# Editing an antibody Fv against CrdC

The target is the protein CrdC from Archangium gephyra: MATGSRSITGMLLCRAGHQRVAFSAHEVATIESPGTFGGLAGSACQAFGAATGAERILVAASGEAVGVDALEIDSEPHTVLPAPTVLERVAGGSLRGFVQLRGGLWPLMSLVEFGRFLAPGAREAA

The starting Fv, numbered sequentially along each chain: VH: QVQLQESGPGLVKPSETLSLTCSVSGGSISDGLYTWIRQPPGKGLEWVGYINRYGNIRYNPSLKSRITISVAPSKNHFSLELTSMTAADTAVYYCARLGVEDEVRKQYWGQGTLVTVSS VL: DIVMTQSPVSLPVTPGEPASISCNSSQSLEDPDGIVQLDWYLQKPGQSPKLMIYLNSIRIFGVPDRFSGSGSGTDFTLKISRVEAEDVGVYYCMQKRDGLFTFGPGTRVDIK

Folding the sequences together gives this model.
């Protein structure tokens, strides 16, 4: 059987409104609060229809940023389940797959691509 | 593969401005968190500041009024200017690229360049 | 501003023995979710610093599992379960809350 799955170690497990989303921990350069972050960040919370603003901002080294409500580190290896191709295309390349944990299925997102998707003007504002 | 190299004067007179350049090869300046860190001889590390490809900047608050960090992506280098130099600013100055998504947080550091403040 | 301290200043060790390095901060390095904004660096003699552990607990690829980071709040520890000769150098903790970096003053580990 050809492998369609891979393993990931080191994730940030995030809450955005009522939704769960995971990022690879090594994509995250800094974690900042809205009061200290001077750039533009897209809100995953608002993208998922939540009324509240983000409490934390995950910032990639290349500068893309995503706001989330809460986060937790997971240091154990997990299998990444592939996403159907149609979902990858609809997500604009930001969906890396899924991980099964804590009784649920968590979309594993690229911080860089999701940050670009949520706030494409952030690169120009800087 | 990626290499960083500091360049600039090794000797600066008191009250003058230090100007250092870090050249990046083997990778794009648009990737990474481009950082200056210094170390006085025989002493510990001190973070000076960083810049990313969008021009977002963070400076060490204790040095903030004297620092300018800039990036020139078309020339693939970034720079540090530090004004009003005193003997306390004598240090080895490192440039570094931190926090990329390749190879589990691989960092690249220059060799460091000694800057001496002397009359 | 967050003030960082480390102890001891100097730690002479015998190869094969455990070592423990403390790092303390003037403010909590945990966010409300318990994520610790602390990294550990090693600077071997004559070399540039190298990142060893990030976010308190995640070892960089290639770092031996004899190195472990732990702690919470304002009190953190780097442990070396069995010191080897190659482990000599100065160990720095670095806080990174809200994108501002502060190094601790360093702990020198040397062979007795």
């Amino acid at each position: 059987m050809a492998t369609g799955s891979r393993s990931i170690t080191g994730m940030l497990l995030c809450r955005a409104g009522h939704q769960r989303v995971a990022f690879s921990a090594h994509e995250v350069a800094t974690i900042e609060s809205p009061g200290t972050f001077g750039g533009l960040a897209g809100s995953a919370c608002q993208a998922f229809g939540a009324a509240t603003g983000a409490e934390r901002i995950l910032v990639a080294a290349s500068g893309e940023a995503v706001g989330v409500d809460a986060l937790e580190i997971d240091s154990e290896p997990h299998t990444v389940l592939p996403a159907p191709t149609v979902l990858e295309r609809v997500a604009g390349g930001s969906l890396r797959g899924f991980v099964q944990l804590r009784g649920g299925l968590w979309p594993l997102m690229s911080l860089v691509e999701f940050g670009r998707f949520l706030a494409p003007g952030a690169r120009e504002a800087a | 593969q990626v290499q960083l190299q500091e360049s600039g004067p090794g000797l600066v007179k008191p009250s003058e401005t230090l100007s250092l350049t870090c050249s990046v090869s083997g990778g794009s300046i648009s990737d990474g968190l481009y950082t200056w860190i210094r170390q006085p001889p025989g002493k510990g590390l001190e973070w000076v500041g960083y810049i990313n490809r969008y021009g977002n900047i963070r400076y060490n608050p204790s040095l903030k009024s004297r620092i300018t960090i800039s990036v020139a992506p078309s020339k693939n280098h970034f720079s540090l200017e530090l004004t009003s130099m005193t003997a306390a600013d004598t240090a080895v100055y490192y440039c570094a690229r931190l926090g990329v998504e390749d190879e589990v947080r691989k960092q690249y550091w220059g060799q460091g360049t000694l800057v001496t403040v002397s009359s | 501003d967050i003030v960082m301290t480390q102890s001891p200043v100097s730690l002479p060790v015998t190869p094969g023995e455990p070592a423990s390095i403390s790092c303390n901060s003037s403010q909590s390095l945990e966010d409300p979710d318990g994520i610790v904004q602390l990294d550990w660096y090693l600077q071997k003699p004559g070399q540039s610093p190298k990142l060893m552990i990030y976010l308190n607990s995640i070892r960089i690829f290639g770092v031996p599992d004899r190195f472990s980071g732990s702690g919470s709040g304002t009190d953190f520890t780097l442990k070396i379960s069995r010191v080897e000769a190659e482990d000599v150098g100065v160990y720095y903790c670095m806080q990174k809350r809200d994108g501002l970096f502060t190094f601790g003053p360093g702990t020198r580990v040397d062979i007795k």

All structures and binding outcomes here are computational predictions, and none has been measured.

## Heavy Glu103Gly

What happens when heavy Glu103, in CDR-H3, loses its side chain? Predicted affinity increases over the starting design, and this version becomes the reference, the best design so far, on which the next edit is made.

The glutamate has no consistent contact with CrdC, and the glycine only grazes the target's Ser24 and His26. Elsewhere, light Leu55 settles against target Ile31, and heavy Arg53 is no longer near the like charge of target Arg123. The benefit may be indirect, with glycine allowing a slightly different fit.

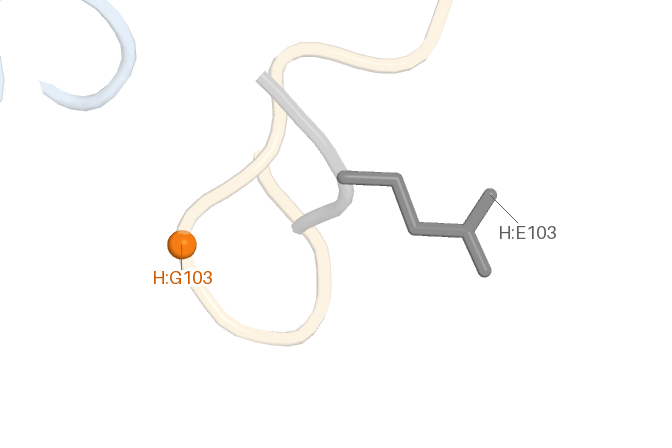
Heavy Glu103Gly, with the old binder overlaid on the new pose, the old side chain in gray and the new residue in orange; target residues, blue in these close-ups, are too distant to be drawn here. Dashes in these pictures mark polar contacts in a single prediction; some don't hold up in repeat predictions, and the text doesn't count them.

## Heavy Leu98Ile

Does moving a branch in this CDR-H3 side chain matter? With heavy Leu98Ile, computed binding holds steady, and the reference keeps leucine. Both isomers merely brush the target's Ala61, so there is probably little here to gain or lose by swapping them.

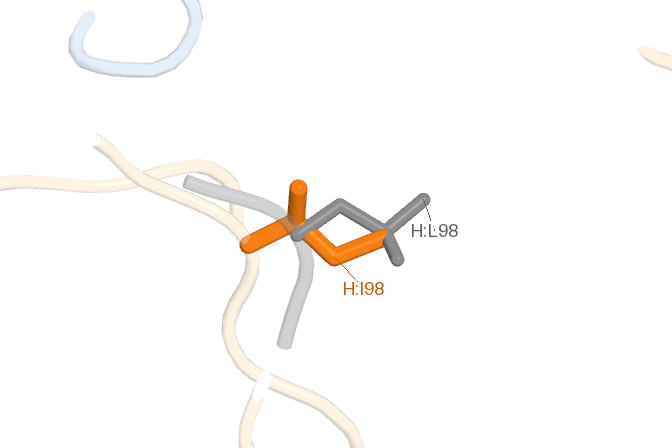
Heavy Leu98Ile, with no target residue near enough to be shown.

## Heavy Gly32Trp

How does CDR-H1 respond to tryptophan in place of heavy Gly32? Predicted affinity is essentially unchanged, and the edit is not kept.

For all its bulk, tryptophan makes the same faint contact with target Ala61 and Ser62 as glycine. Light Tyr54 loses a hydrogen bond to the backbone of target Ala25, and light Leu55 leaves target Ile31, at no evident net cost.

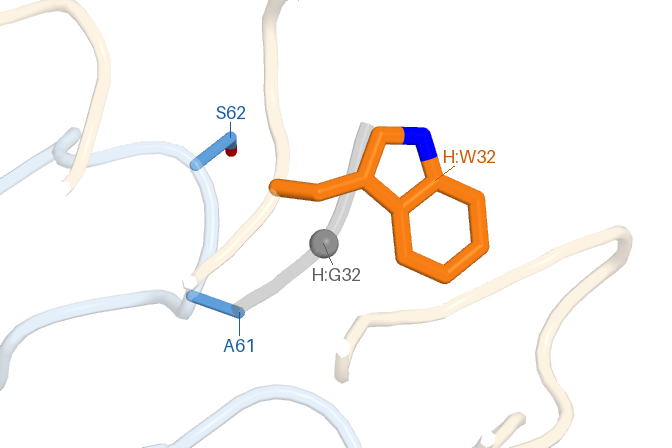
Heavy Gly32Trp beside target Ala61 and Ser62.

## Heavy Tyr54Asp

What does a small acid do in place of heavy Tyr54, in CDR-H2? The modelled interface deteriorates sharply, and tyrosine stays.

In the reference, the tyrosine lies against the target's Gly63, Glu64 and Arg123 and hydrogen-bonds to Glu64. The aspartate variant cannot be placed reliably, so its contacts are unknown. Repulsion from Glu64 is a plausible cause, although the edit also removes the ring.

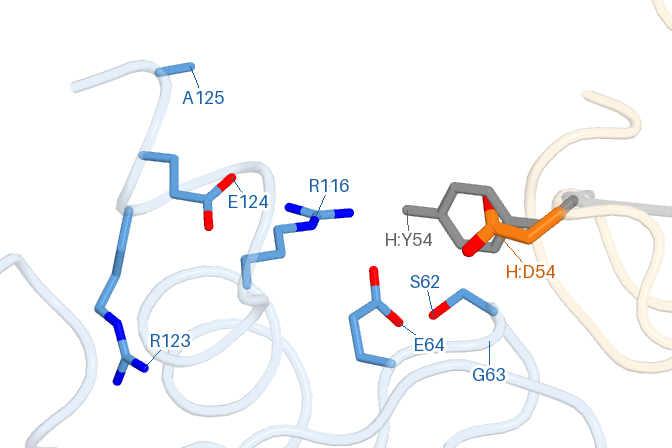
Heavy Tyr54Asp, with target residues including Ser62, Gly63, Glu64 and Arg123.

## Heavy Tyr54Asn

And what about the neutral amide at that position? Heavy Tyr54Asn leaves computed binding about level with the reference, which stays as it is.

Asparagine trades the tyrosine's contacts for a hydrogen bond to the backbone of target Ser62. Light Asp31 also loses its salt bridge to target Arg56, and light Leu55 its contact with target Ile31. Since asparagine resembles aspartate in size, the pair suggests that this site can do without the ring but tolerates negative charge poorly.

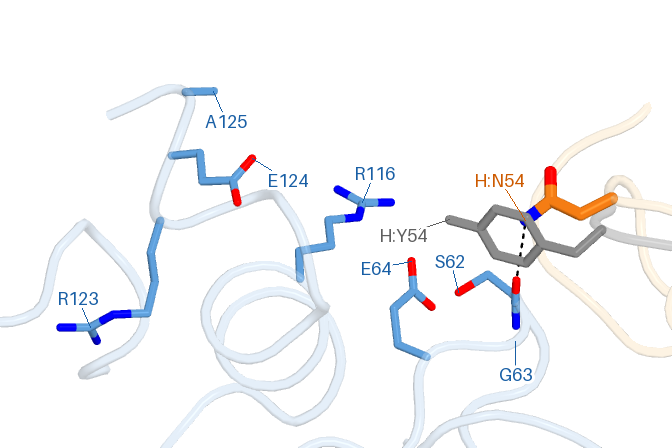
Heavy Tyr54Asn, with target residues including Ser62, Gly63, Glu64 and Arg123.

## Heavy Gly32Val

How does valine fare at heavy position 32? Computed binding goes down, so glycine remains.

Both residues only skim target Ala61 and Ser62, and the contacts do not explain the drop. Size alone is unlikely to be the cause, given that tryptophan is tolerated. Valine branches right beside the backbone, which might strain this loop.

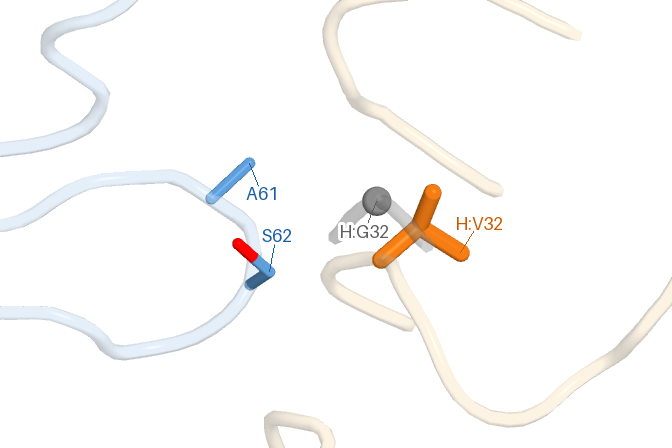
Heavy Gly32Val beside target Ala61 and Ser62.

## Light Gln37Arg

What follows from giving CDR-L1 a positive charge with light Gln37Arg? Predicted affinity decreases, and the edit is dropped.

Like glutamine, arginine has only a glancing contact with target Ile31, whose hydrocarbon side chain offers a charge no partner. Heavy Asn52 and light Tyr54 gain hydrogen bonds to the target backbone at Ala61 and Val28, respectively, while heavy Tyr54 leaves target Gly63 and Glu64. An unpaired charge beside a hydrophobic surface may be the problem.

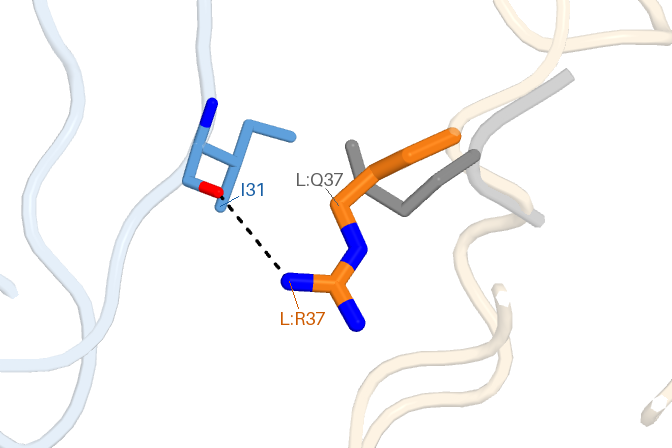
Light Gln37Arg next to target Ile31.

## Heavy Arg105Thr

What if heavy Arg105, in CDR-H3, shrinks to threonine? The modelled interface is about as good as before, and the reference retains arginine.

Arginine rests on target His26 and hydrogen-bonds to the backbone of target Val28. Threonine still rests on His26 and hydrogen-bonds to it instead. Light Tyr54 switches its own bond from target Ala25 to Val28, perhaps compensating, while light Asp31 loses its salt bridge and heavy Tyr54 eases off target Glu64. Contact with His26 seems to need neither length nor charge.

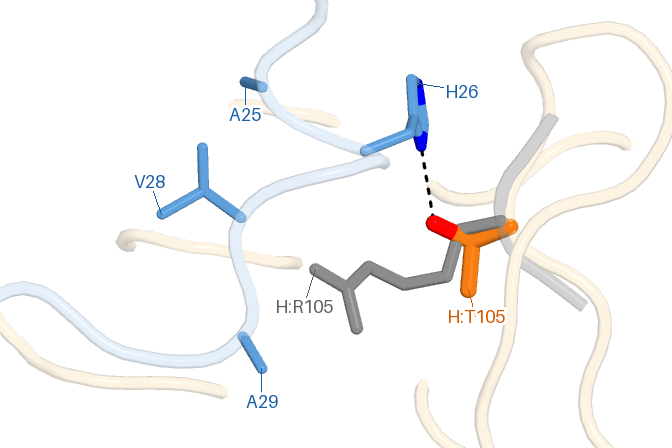
Heavy Arg105Thr with target Ala25, His26, Val28 and Ala29.

## Light Asp33Tyr

How does an aromatic ring compare with the acid at light position 33, in CDR-L1? Predicted affinity hardly moves with Asp33Tyr, so aspartate stays.

Aspartate forms a salt bridge with target Arg56 and sits against target Ala70 and Leu71. Tyrosine keeps only Ala70. Gains elsewhere may offset this: heavy Leu33 meets target Ala29, and light Asp98 bonds to the backbone of target Ser33, though heavy Tyr54 lets go of target Glu64. The salt bridge appears dispensable.

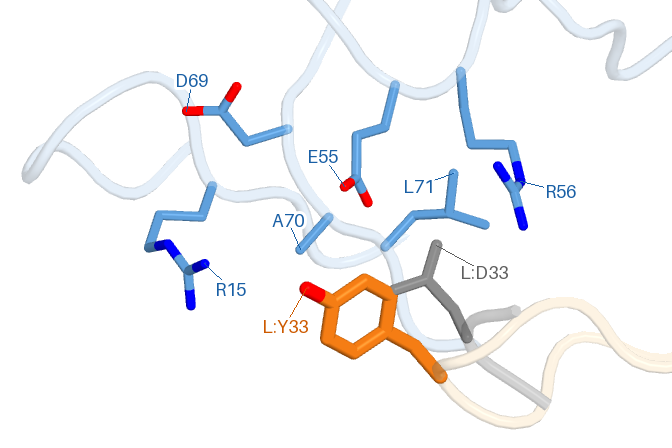
Light Asp33Tyr, with target residues including Arg56, Ala70 and Leu71.

## Light Ile35Met

What happens when light Ile35, also in CDR-L1, becomes methionine? The modelled interface deteriorates, and isoleucine is retained.

Isoleucine nestles against a target strand at Leu71, Glu72 and Ile73. Methionine yields no dependable pose to compare. Both are hydrophobic, so shape is the likelier issue: a compact, branched side chain may fit this strand better than a long, flexible one.

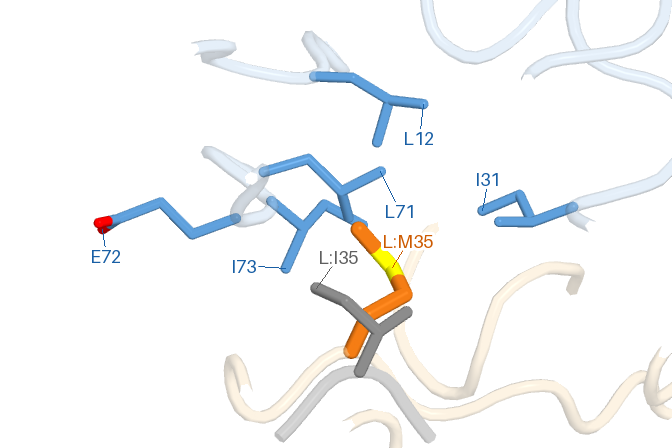
Light Ile35Met with target Leu12, Ile31, Leu71, Glu72 and Ile73.

## Light Leu55His

How does histidine compare with light Leu55, in CDR-L2? Computed binding goes down steeply, and the reference keeps leucine.

The leucine spans the target's Ile31 and Ile73, a good match of aliphatic surfaces. With histidine, the predicted arrangement is too uncertain to read. A flat, polar ring probably suits this greasy patch poorly, since its nitrogens would need hydrogen-bond partners that isoleucine side chains cannot supply.

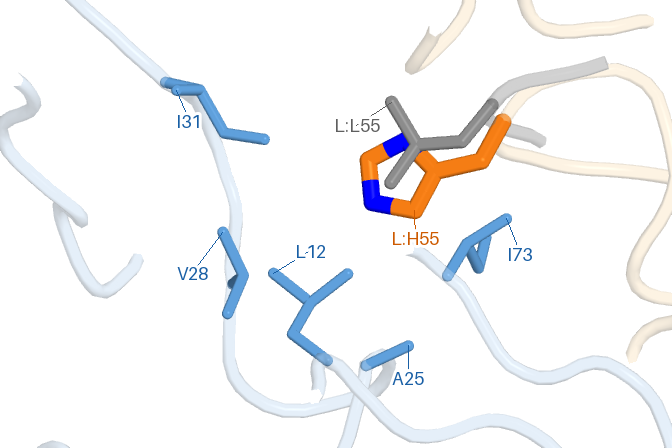
Light Leu55His with target Leu12, Ala25, Val28, Ile31 and Ile73.

## Light Ser57Glu

What does a longer, acidic side chain do at light Ser57, further along CDR-L2? With glutamate, the modelled interface improves, making this the new reference.

Serine scarcely reaches target Ile73 and Ser75, whereas glutamate lies against Ile73. Its methylene groups can plausibly cover the isoleucine while the charged tip stays in water. Shifts elsewhere may contribute: light Gln37 closes on target Ile31, heavy Leu33 meets target Ala29, and heavy Asn52 bonds to the backbone of target Ala61. Heavy Tyr54 gives up target Gly63 and Glu64.

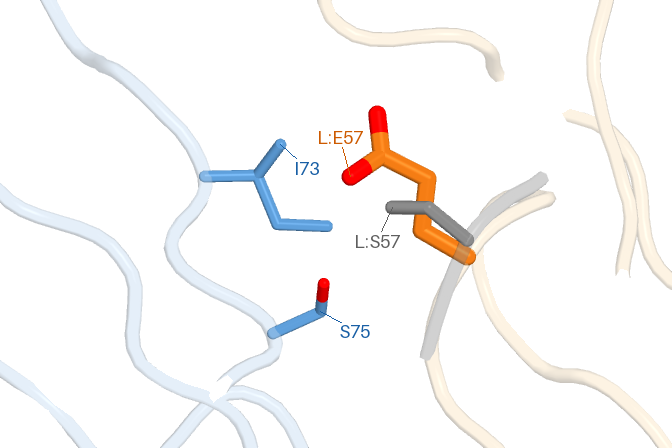
Light Ser57Glu beside target Ile73 and Ser75.

## Heavy Asn56Arg

What comes of replacing heavy Asn56, in CDR-H2, with arginine? Computed binding goes up, and the edit joins the reference.

Asparagine touches target Leu40. Arginine instead forms a salt bridge with target Glu32 and leans on target Phe37. Heavy Asn52 and heavy Arg58 add hydrogen bonds to the target backbone at Ser62 and Phe37, respectively, while heavy Val100 loses target His26. Unlike the arginine tried at light position 37, this one finds an opposite charge, which probably helps explain the difference.

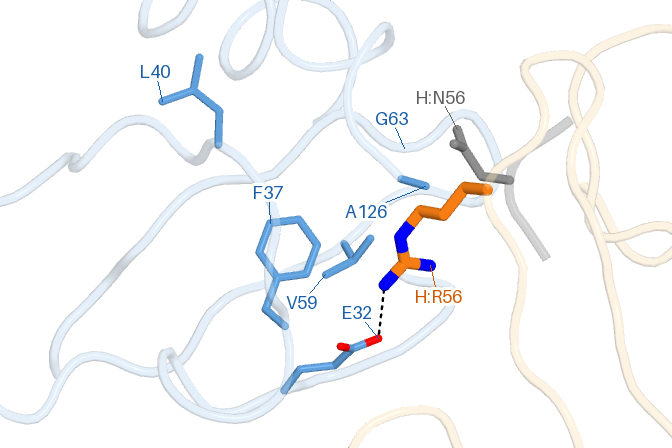
Heavy Asn56Arg, with target residues including Glu32, Phe37 and Leu40.

## Light Tyr54Phe

Does the hydroxyl on light Tyr54, a framework residue, matter? Predicted affinity increases when Tyr54Phe removes it, and phenylalanine is carried forward.

Tyrosine sits against target Ala25. Phenylalanine keeps that contact and extends it to target His26, which heavy Val104 now meets as well. The hydroxyl makes no steady hydrogen bond to the target in the preceding reference, so removing it may let the ring settle more snugly against this short helix.

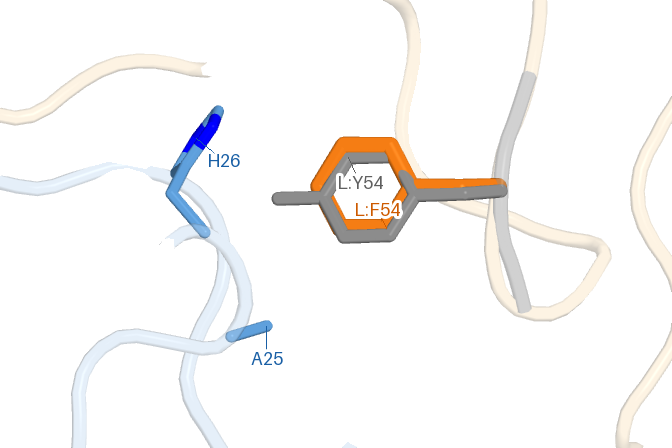
Light Tyr54Phe against target Ala25 and His26.

## Light Asp98Asn

Does the charge on light Asp98, in CDR-L3, play a part? Changing it to asparagine leaves the modelled interface on a par with the reference, and aspartate stays.

Both residues bond backbone to backbone with target Ile31, hydrogen-bond to the backbone of target Ser33, and both touch and hydrogen-bond to target Thr36. Only the bond to the Ser33 side chain disappears. Hydrogen-bonding geometry seems to matter more here than charge.

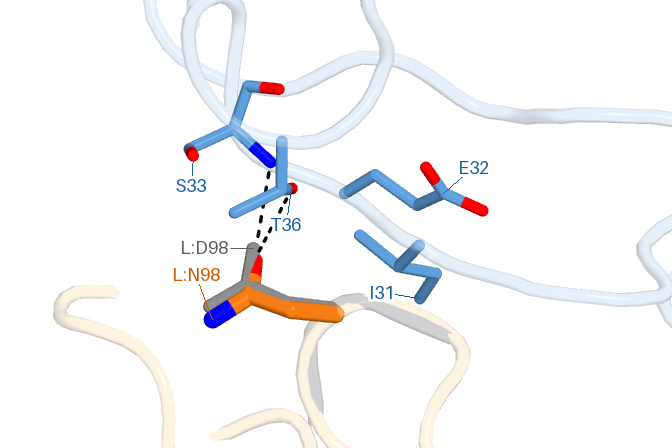
Light Asp98Asn with target Ile31, Glu32, Ser33 and Thr36.

## Heavy Val104Ile

What does an extra carbon do for heavy Val104, in CDR-H3? Isoleucine makes no appreciable difference to computed binding, so valine remains. Either side chain rests on target His26, and the added bulk finds no new partner.

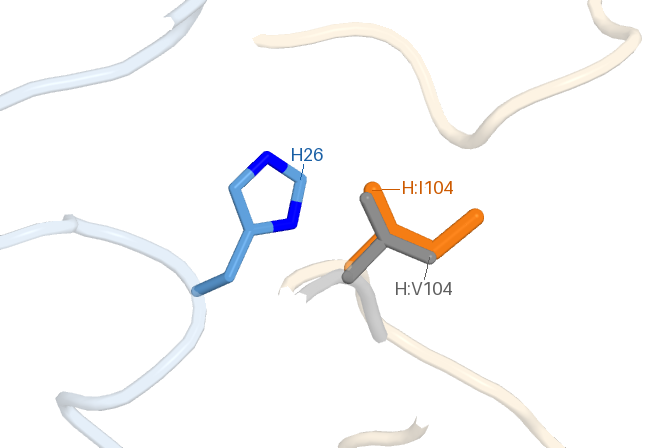
Heavy Val104Ile against target His26.

## The final design and what CrdC wants from a binder

The best design combines heavy Glu103Gly, heavy Asn56Arg, light Ser57Glu and light Tyr54Phe. Its predicted affinity is far higher than the starting design's, and its interface is modelled with confidence.

Its sequence is: VH: QVQLQESGPGLVKPSETLSLTCSVSGGSISDGLYTWIRQPPGKGLEWVGYINRYGRIRYNPSLKSRITISVAPSKNHFSLELTSMTAADTAVYYCARLGVEDGVRKQYWGQGTLVTVSS VL: DIVMTQSPVSLPVTPGEPASISCNSSQSLEDPDGIVQLDWYLQKPGQSPKLMIFLNEIRIFGVPDRFSGSGSGTDFTLKISRVEAEDVGVYYCMQKRDGLFTFGPGTRVDIK

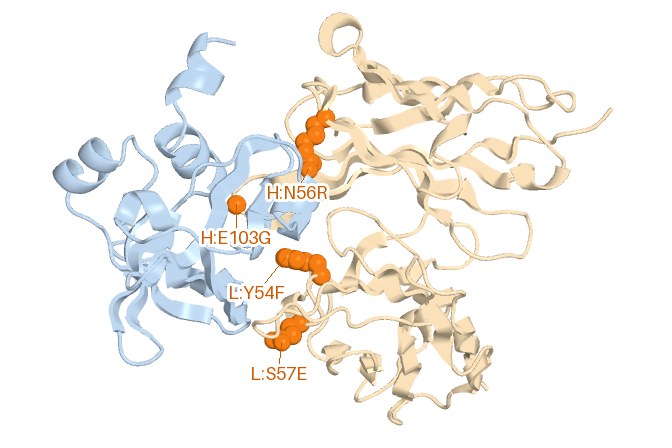
The final complex, with the target in pale blue, the binder in pale orange and the side chains that differ from the start as orange spheres.

The predictions favor branched aliphatic side chains over the target's Leu71–Ile73 strand, supplied by light Ile35, Leu55 and Ile58. Light Glu57 adds reach at the edge, lying on target Ile73 and hydrogen-bonding to target Ser75. Around the target's Ala25 and His26, they favor a plain aromatic ring at light 54 and a small hydrophobe at heavy 104, with glycine at heavy 103 and arginine or threonine at heavy 105.

Positive charge is favored where it has a partner: heavy Arg56 and Arg58 both pair with target Glu32. Neighboring polar contacts come from light 98, where aspartate or asparagine bonds to the target from Ile31 to Thr36, and from heavy Asn52, which bonds to the backbone of target Ala61 and Ser62.

The predictions argue most strongly against aspartate at heavy 54 and histidine at light 55. They also disfavor methionine at light 35, arginine at light 37 beside the target's hydrophobic Ile31, and valine at heavy 32.